Side-chain replacements in a minibinder against an OmpH family protein

The target is an OmpH family outer membrane protein from Negativicutes.

Target sequence: MKKLIATLMTAATLTFGVSATTFAAPQATTATTATVAYINTQVILSSYPGIENIAKEISDKQIALQNSFNEQAKTLDEQARQDLQVKLNKELAEFENSKMEPVQKAIGKAIEKVAKANKVDSIVNSNMMVFGGKDLTDEVVKSLK

Starting minibinder, 69 residues: SEPAKFALFIIKPVTLMFIKAGATREFLENDLDQSMDDYMAKYGGDPEDRAMGEKLYAELTAEIEAASN

The predicted pose of the binder on its target:
Amino acid sequence: MKKLIATLMTAATLTFGVSATTFAAPQATTATTATVAYINTQVILSSYPGIENIAKEISDKQIALQNSFNEQAKTLDEQARQDLQVKLNKELAEFENSKMEPVQKAIGKAIEKVAKANKVDSIVNSNMMVFGGKDLTDEVVKSLK
Amino acid sequence: SEPAKFALFIIKPVTLMFIKAGATREFLENDLDQSMDDYMAKYGGDPEDRAMGEKLYAELTAEIEAASN
């Protein structure tokens, strides 16, 4: 039985850039309603300039670490092989994070810029919108190019 | 296949970003299940691509479990 997961693009919307909703517009009249927009995170990331090169770099690193494991493991007992796998998995994760951190920051800044330009109060992932809201996905992608 | 590998490369960091942002367990599980359903509909006919997807699904499910406990 499959579980359903509602997507929330929280890393990009919560990367403190969306806190730009602290914009200090006067509230002299109280008839203001919050403006909510949405984005598709997978589309933005897959459209990020150079993302395919980053994917290749990570794939190459994974292959190199697998080859290193295969060579080193030949002379190791089971516990030492396990320890090596943990070490190399950690090294791969750190490499992935180092390559993805600039991407995440750039996307967060692009979302903040587009949100300010469109005067929206918050942005959610597209699959959370049952009705209404403005789709800002293409504007974010354009801002990254 | 290369298109399948790229699709999983996109799914993984997006799911990890939601985990780091503190999304609820129900939210994370629903998002991952939807992403993997879409992946398997497109690539699941190939045994190697299906196996890669199943491996990532298990890994990310474990990450969600660890973050929720």

All structures here, and all verdicts on whether a change strengthens, weakens or preserves binding, are computed rather than measured.

Trial 1 makes the replacements F9E and K20E in the binder's first helix. Predicted binding is far weaker than for the parent sequence, meaning the best design so far, and both are discarded. In the parent, binder F9 lies against target I51, A55, I58 and M100, while binder K20 has no lasting contact with the target. The variant cannot be placed reliably. A carboxylate is costly to bury among nonpolar side chains, so F9E is the likelier cause, although the two changes are not separated.

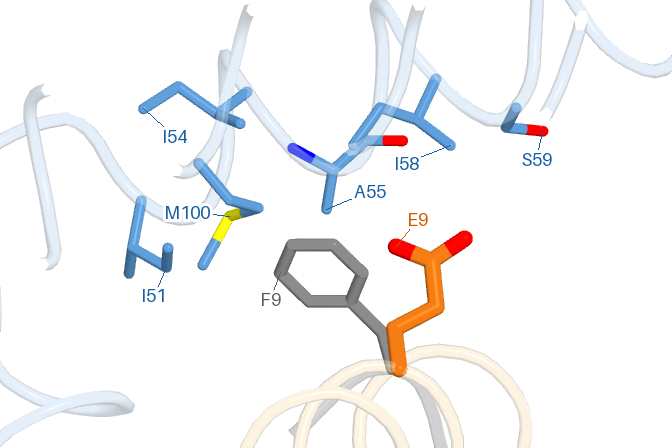
F9E laid onto the parent's pose, with the old side chain gray, the new one orange and target residues including I51, A55, I58 and M100 blue. Throughout, dashed lines are the polar contacts of just the one model drawn; the text follows the consensus of the predictions, so the two can differ.

Trial 2 tests K12M, also in helix 1. The variant is predicted to bind far more weakly, and the parent sequence stays. Binder K12 forms a salt bridge with target E96, and with methionine there no dependable binding arrangement emerges. Methionine has much of lysine's length but none of its charge, which suggests that the charged tip is what matters.

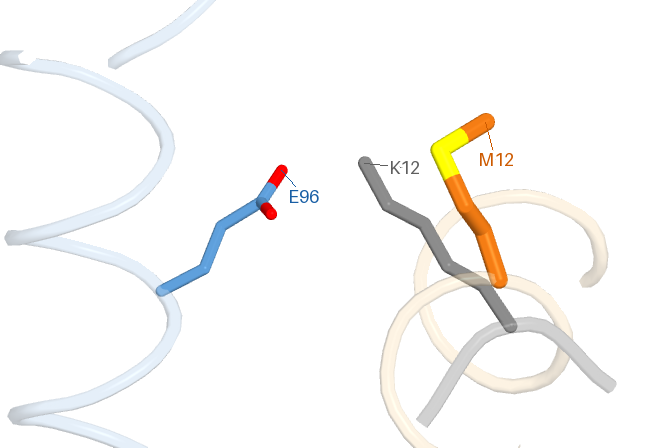
K12M beside target E96.

Trial 3 introduces L28I in helix 2. It is predicted to be neutral and is not kept. Neither isomer makes sustained contact with the target, though the binder's placement shifts. The position appears to tolerate a change in branching when size and hydrophobicity are preserved.

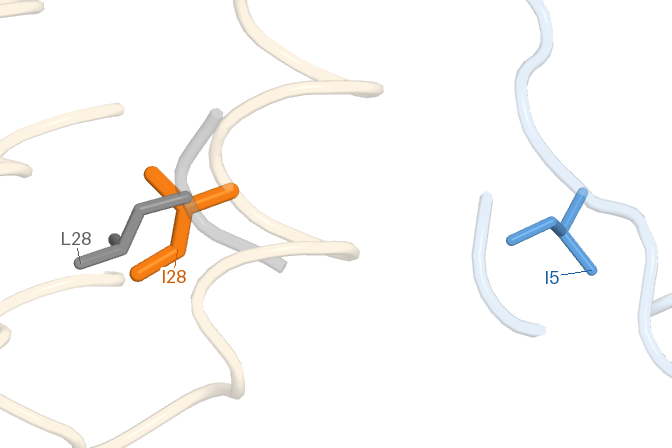
L28I with target I5.

Trial 4 combines F6L and F18W in helix 1. The pair comes out behind in the prediction and is dropped. Binder F6 rests against target S46, I51, E52 and A55, whereas binder F18 only grazes target T41 and N125. The variant's position on the target is uncertain, so its contacts cannot be read. Leucine may cover less surface than the ring it replaces, or tryptophan may be too bulky for its site, and either could account for the loss.

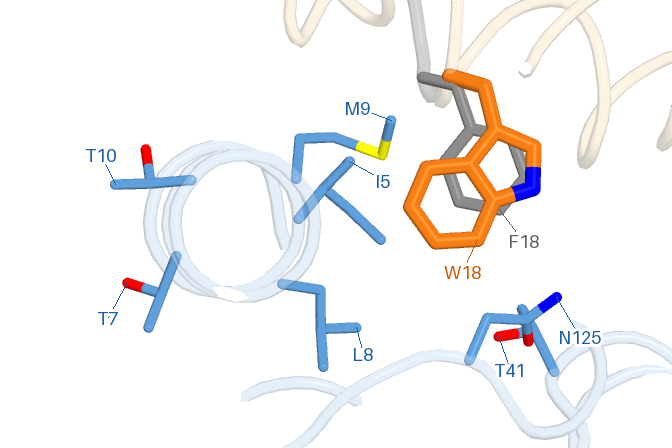
F18W among target residues including L8, M9, T41 and N125.

Trial 5 makes L32A in helix 2. This is a far poorer predicted binder, so leucine stays. Binder L32 has no regular partner on the target, yet shortening it leaves the complex without a well-defined geometry. The contacts do not explain this. One possibility is that the leucine helps hold the binder's own helices together.

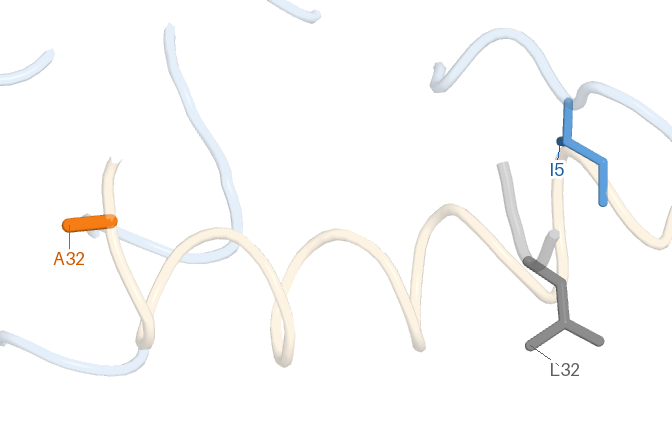
L32A laid onto the parent's pose, with target I5.

Trial 6 pairs F9M with A21G in helix 1. Predicted binding is much weaker, and neither is retained. Binder A21 does not steadily engage the target, and the variant has no trustworthy placement. Methionine keeps position 9 hydrophobic, but a flexible chain may fit target I51, A55, I58 and M100 less well than a rigid ring. Glycine also tends to destabilize helices, so either replacement could be responsible.

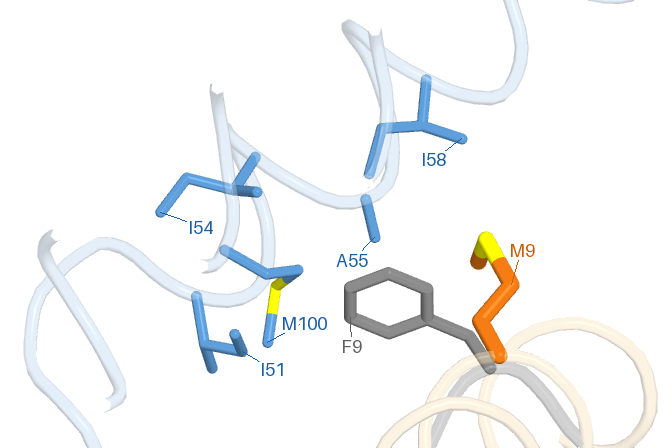
F9M laid onto the parent's pose, with target I51, I54, A55, I58 and M100.

Trial 7 tests A21L alone. It is predicted to be deleterious, and the parent sequence is unchanged. The alanine has no persistent target contact to lose, but with leucine the binding mode becomes unclear. Added hydrophobic bulk does not help here, for reasons the contacts leave open.

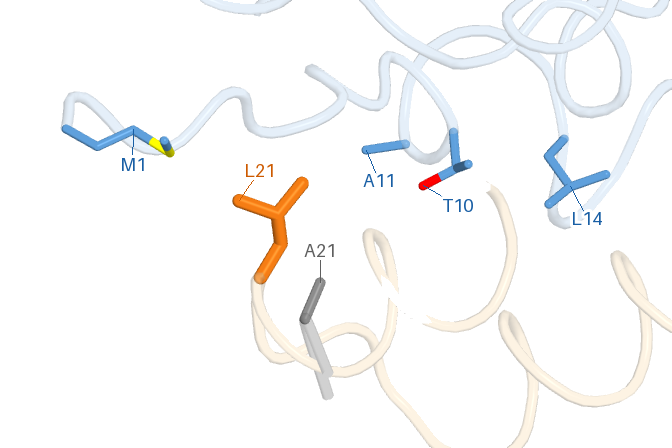
A21L with target M1, T10, A11 and L14.

Trial 8 brings together F9I in helix 1 and N30I in helix 2. The variant falls far behind in the prediction and is set aside. Binder N30 only brushes target K3 and A6 in the parent, and the new complex is too uncertain to interpret. Isoleucine branches close to the backbone and may not reach across the nonpolar patch that binder F9 covers, though a contribution from N30I cannot be excluded.

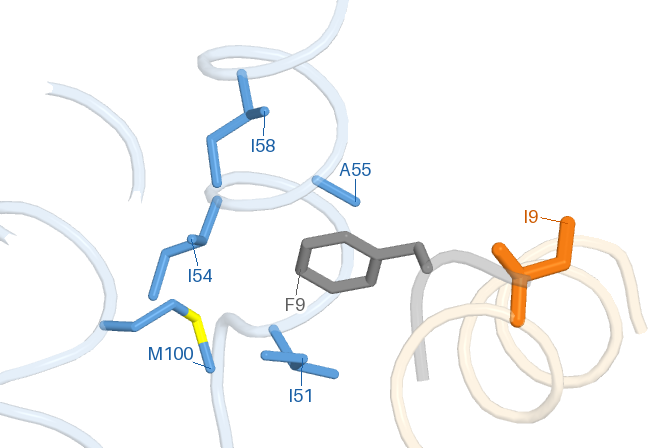
F9I laid onto the parent's pose, with target I51, I54, A55, I58 and M100.

Trial 9 makes F18Y and A21R in helix 1. Predicted binding is about the same, so the parent sequence stands. The binder shifts, and its Y18 forms a hydrogen bond to target N125, which phenylalanine met only lightly. Binder R21, like the alanine before it, finds no steady partner. A new hydrogen bond need not bring a net gain, perhaps because both groups must give up bonds to water to form it.

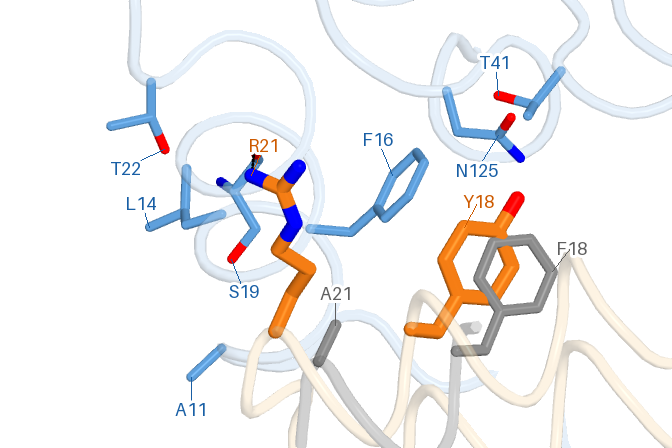
F18Y and A21R with target residues including L14, F16, T41 and N125.

Trial 10 introduces K12F in helix 1. The variant is predicted to bind much more weakly and is rejected. Phenylalanine cannot reproduce the salt bridge to target E96, and no convincing complex is obtained. A flexible nonpolar chain and an aromatic ring have now both fared badly as single replacements, supporting the inference that this position needs positive charge.

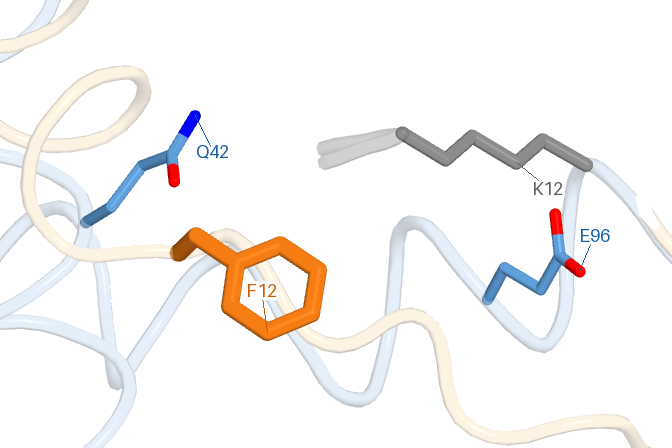
K12F laid onto the parent's pose, with target Q42 and E96.

Trial 11 combines F9Y in helix 1 with N30L in helix 2. Together they are predicted to be strongly deleterious, and both are discarded. The variant's contacts cannot be assigned with confidence. Tyrosine keeps the ring but brings a hydroxyl to the nonpolar surface around target I51 and I58, where it may lack a partner. Every variant that replaces binder F9 has done much worse, which points to a preference for phenylalanine, although each carries a second change.

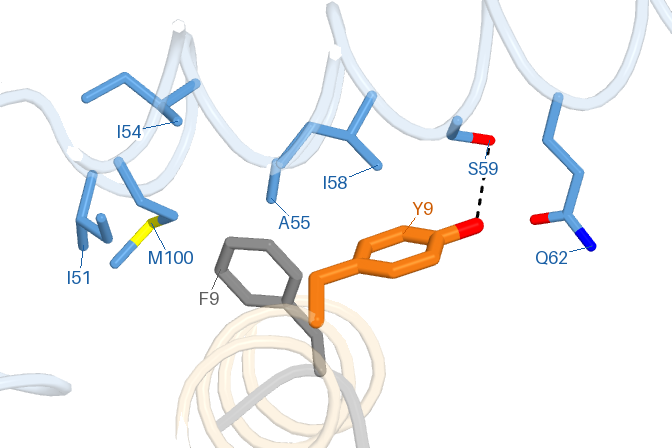
F9Y with target residues including I51, A55, I58, Q62 and M100.

Trial 12 tests K20S in helix 1 with E26L in helix 2. The result is a much poorer predicted binder, and the parent sequence is kept. Neither original residue holds a stable contact with the target, and the variant settles into no clear position, so the contacts offer no explanation. Removing these charges might disturb the binder's own structure.

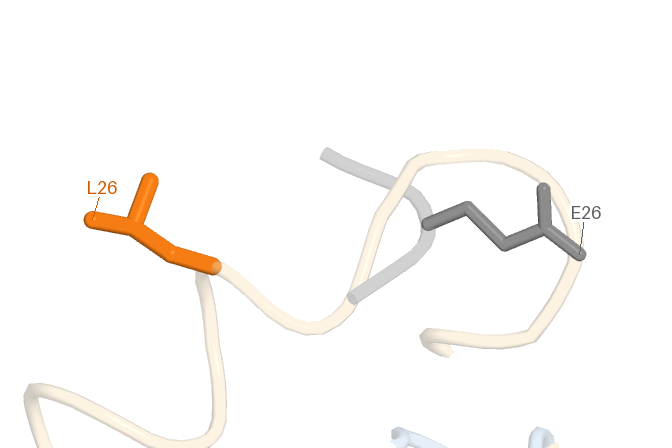
E26L laid onto the parent's pose, with no target residue close enough to draw.

Trial 13 makes T24S in a loop and M36I in helix 2. Predicted binding is stronger, and this variant becomes the parent sequence. Neither position engages the target consistently, before or after. The binder does shift, however, and its V14, already against target T41 and Q42, now also meets target L45. The gain may be indirect, coming from better seating of helix 1, and it cannot be assigned to either replacement alone.

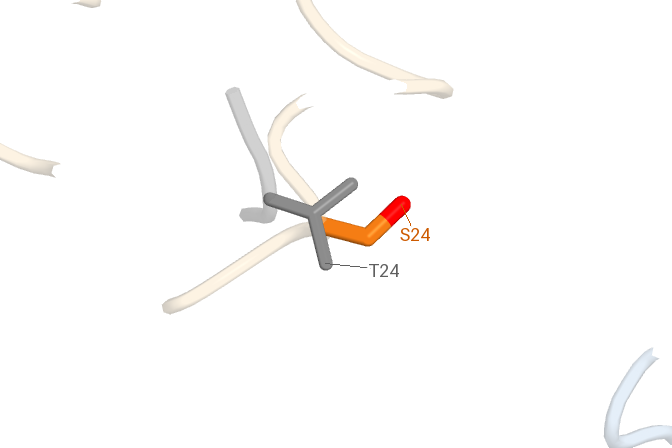
T24S, with no target residue close enough to draw.

Trial 14 pairs A21L in helix 1 with F27R in helix 2. It comes out far behind the new parent in the prediction and is dropped. Binder F27 lies against target N127 and M128 in the parent, while the variant has no reliable placement. Charged arginine is plausibly a poor substitute for a ring resting on methionine, but A21L was already unfavorable alone and may share the blame.

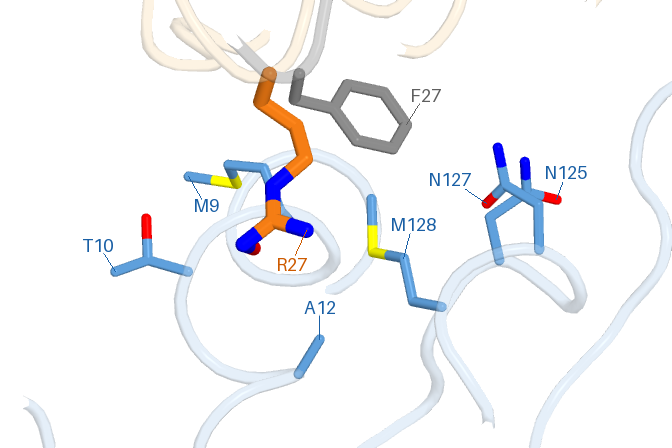
F27R with target residues including N125, N127 and M128.

Trial 15 introduces I10L in helix 1. Predicted binding is far weaker, so isoleucine stays. Binder I10 nestles against target Q42, L45 and S46, and with leucine the bound arrangement becomes uncertain. Since the two residues match in size and are similarly hydrophobic, shape is the likely issue. Swapping these isomers was neutral at binder position 28, but this contact appears to demand a particular branching.

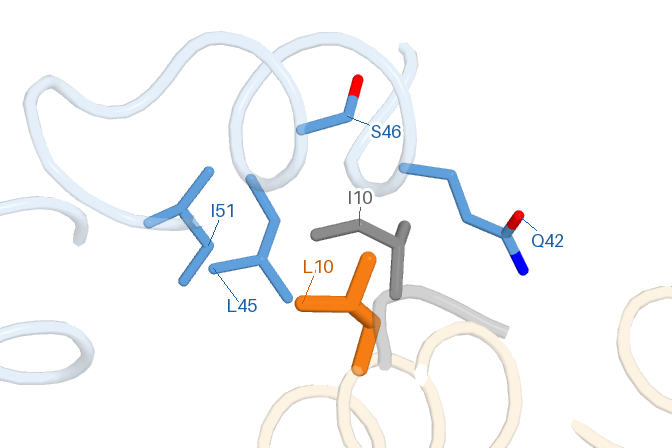
I10L with target Q42, L45, S46 and I51.

Trial 16 combines L16R in helix 1 and E63A in helix 3. The variant is predicted to bind more tightly, and both replacements pass into the parent sequence. The binder moves on the target, but neither position has a sustained contact in either design, so direct interactions do not account for the gain. Both changes make the binder more positive, which might suit the region around target E96.

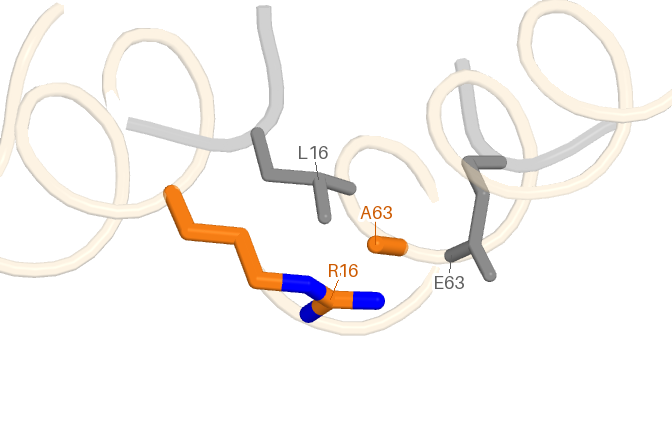
L16R and E63A, with no target residue close enough to draw.

Trial 17 tests A21L in helix 1 with S35H in helix 2. The pair is predicted to be strongly deleterious and is not carried forward. Binder S35 forms a hydrogen bond to target Q42, and histidine keeps such a bond while also leaning against that residue. Binder L21 gains no steady contact. Meanwhile the binder shifts, and its M17 loses contact with target Q104. A locally richer contact may thus come at a cost elsewhere, although A21L again clouds the attribution.

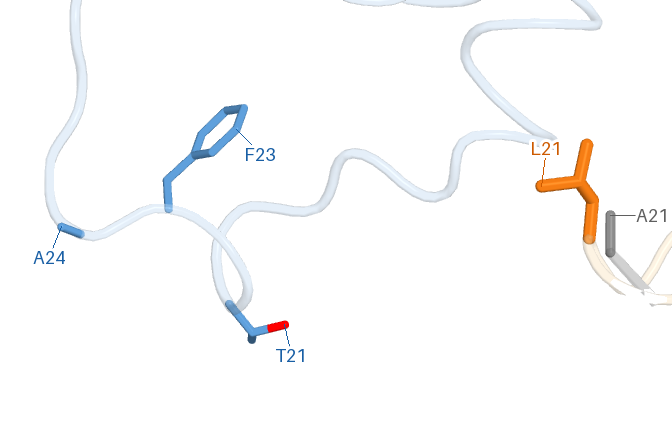
A21L with target T21, F23 and A24.

Trial 18 makes P13Q in helix 1. Predicted binding is far stronger, and the variant becomes the parent sequence. Binder P13 sits against target L45 and M100, and glutamine preserves those contacts while adding a hydrogen bond to target E96. A turn further along the helix, binder R16 now forms a salt bridge with target E96 and a hydrogen bond to target N97, and binder M17 reaches target I107. Proline lacks a backbone amide hydrogen and tends to bend helices, so replacing it may let this stretch lie more closely along the target. The gain belongs to this single replacement, though its size may depend on the arginine already present.

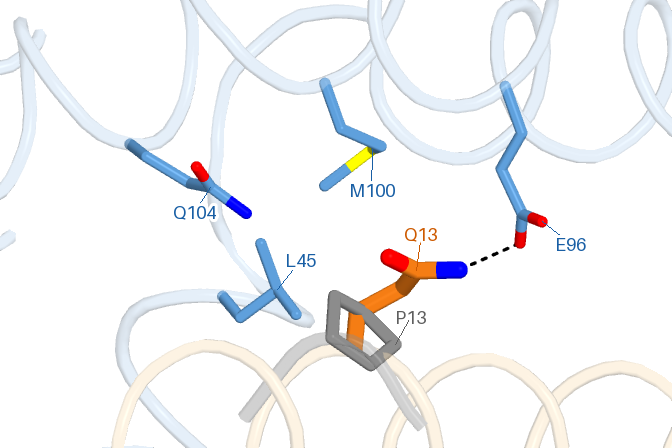
P13Q with target L45, E96, M100 and Q104.

The best design overall comes from trial 18. It carries P13Q, L16R, T24S, M36I and E63A, and is a far better predicted binder than the starting design, with a confidently modelled interface.

Final sequence: SEPAKFALFIIKQVTRMFIKAGASREFLENDLDQSIDDYMAKYGGDPEDRAMGEKLYAELTAAIEAASN

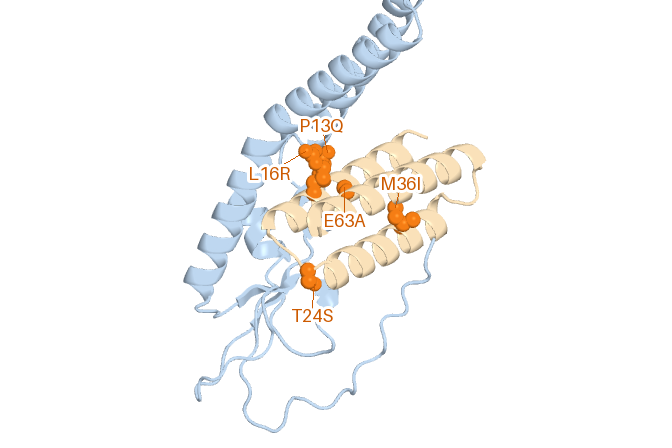
The whole final complex, with the target pale blue, the binder pale orange and the side chains that differ from the start as orange spheres.

Against this target, the predictions favor a first helix with a closely fitted hydrophobic face. Binder F6 and F9 cover the surface around target I51 and A55, while binder I10 and V14 meet target Q42 and L45. The case for isoleucine at position 10 is direct, whereas the case for phenylalanine at 6 and 9 rests on paired replacements. Beside this face, the predictions favor positive charges and hydrogen-bond donors around target E96, supplied by binder K12, Q13 and R16, with glutamine much preferred to proline.

The rest of the modelled interface is less well tested. Binder M17 lies against target Q104 and I107, and the rings of binder F18 and F27 cover target T41, N125 and M128, with tyrosine apparently tolerated at 18. Binder K20, D31 and S35 form hydrogen bonds to target Q104, N127 and Q42, respectively. In the binder, the predictions argue against a nonpolar residue at 12, leucine at 10 or 21 and alanine at 32, and less directly against replacing F9 or putting arginine at 27. They also favor care at positions that make no steady target contact, since changes there can move predicted binding in either direction.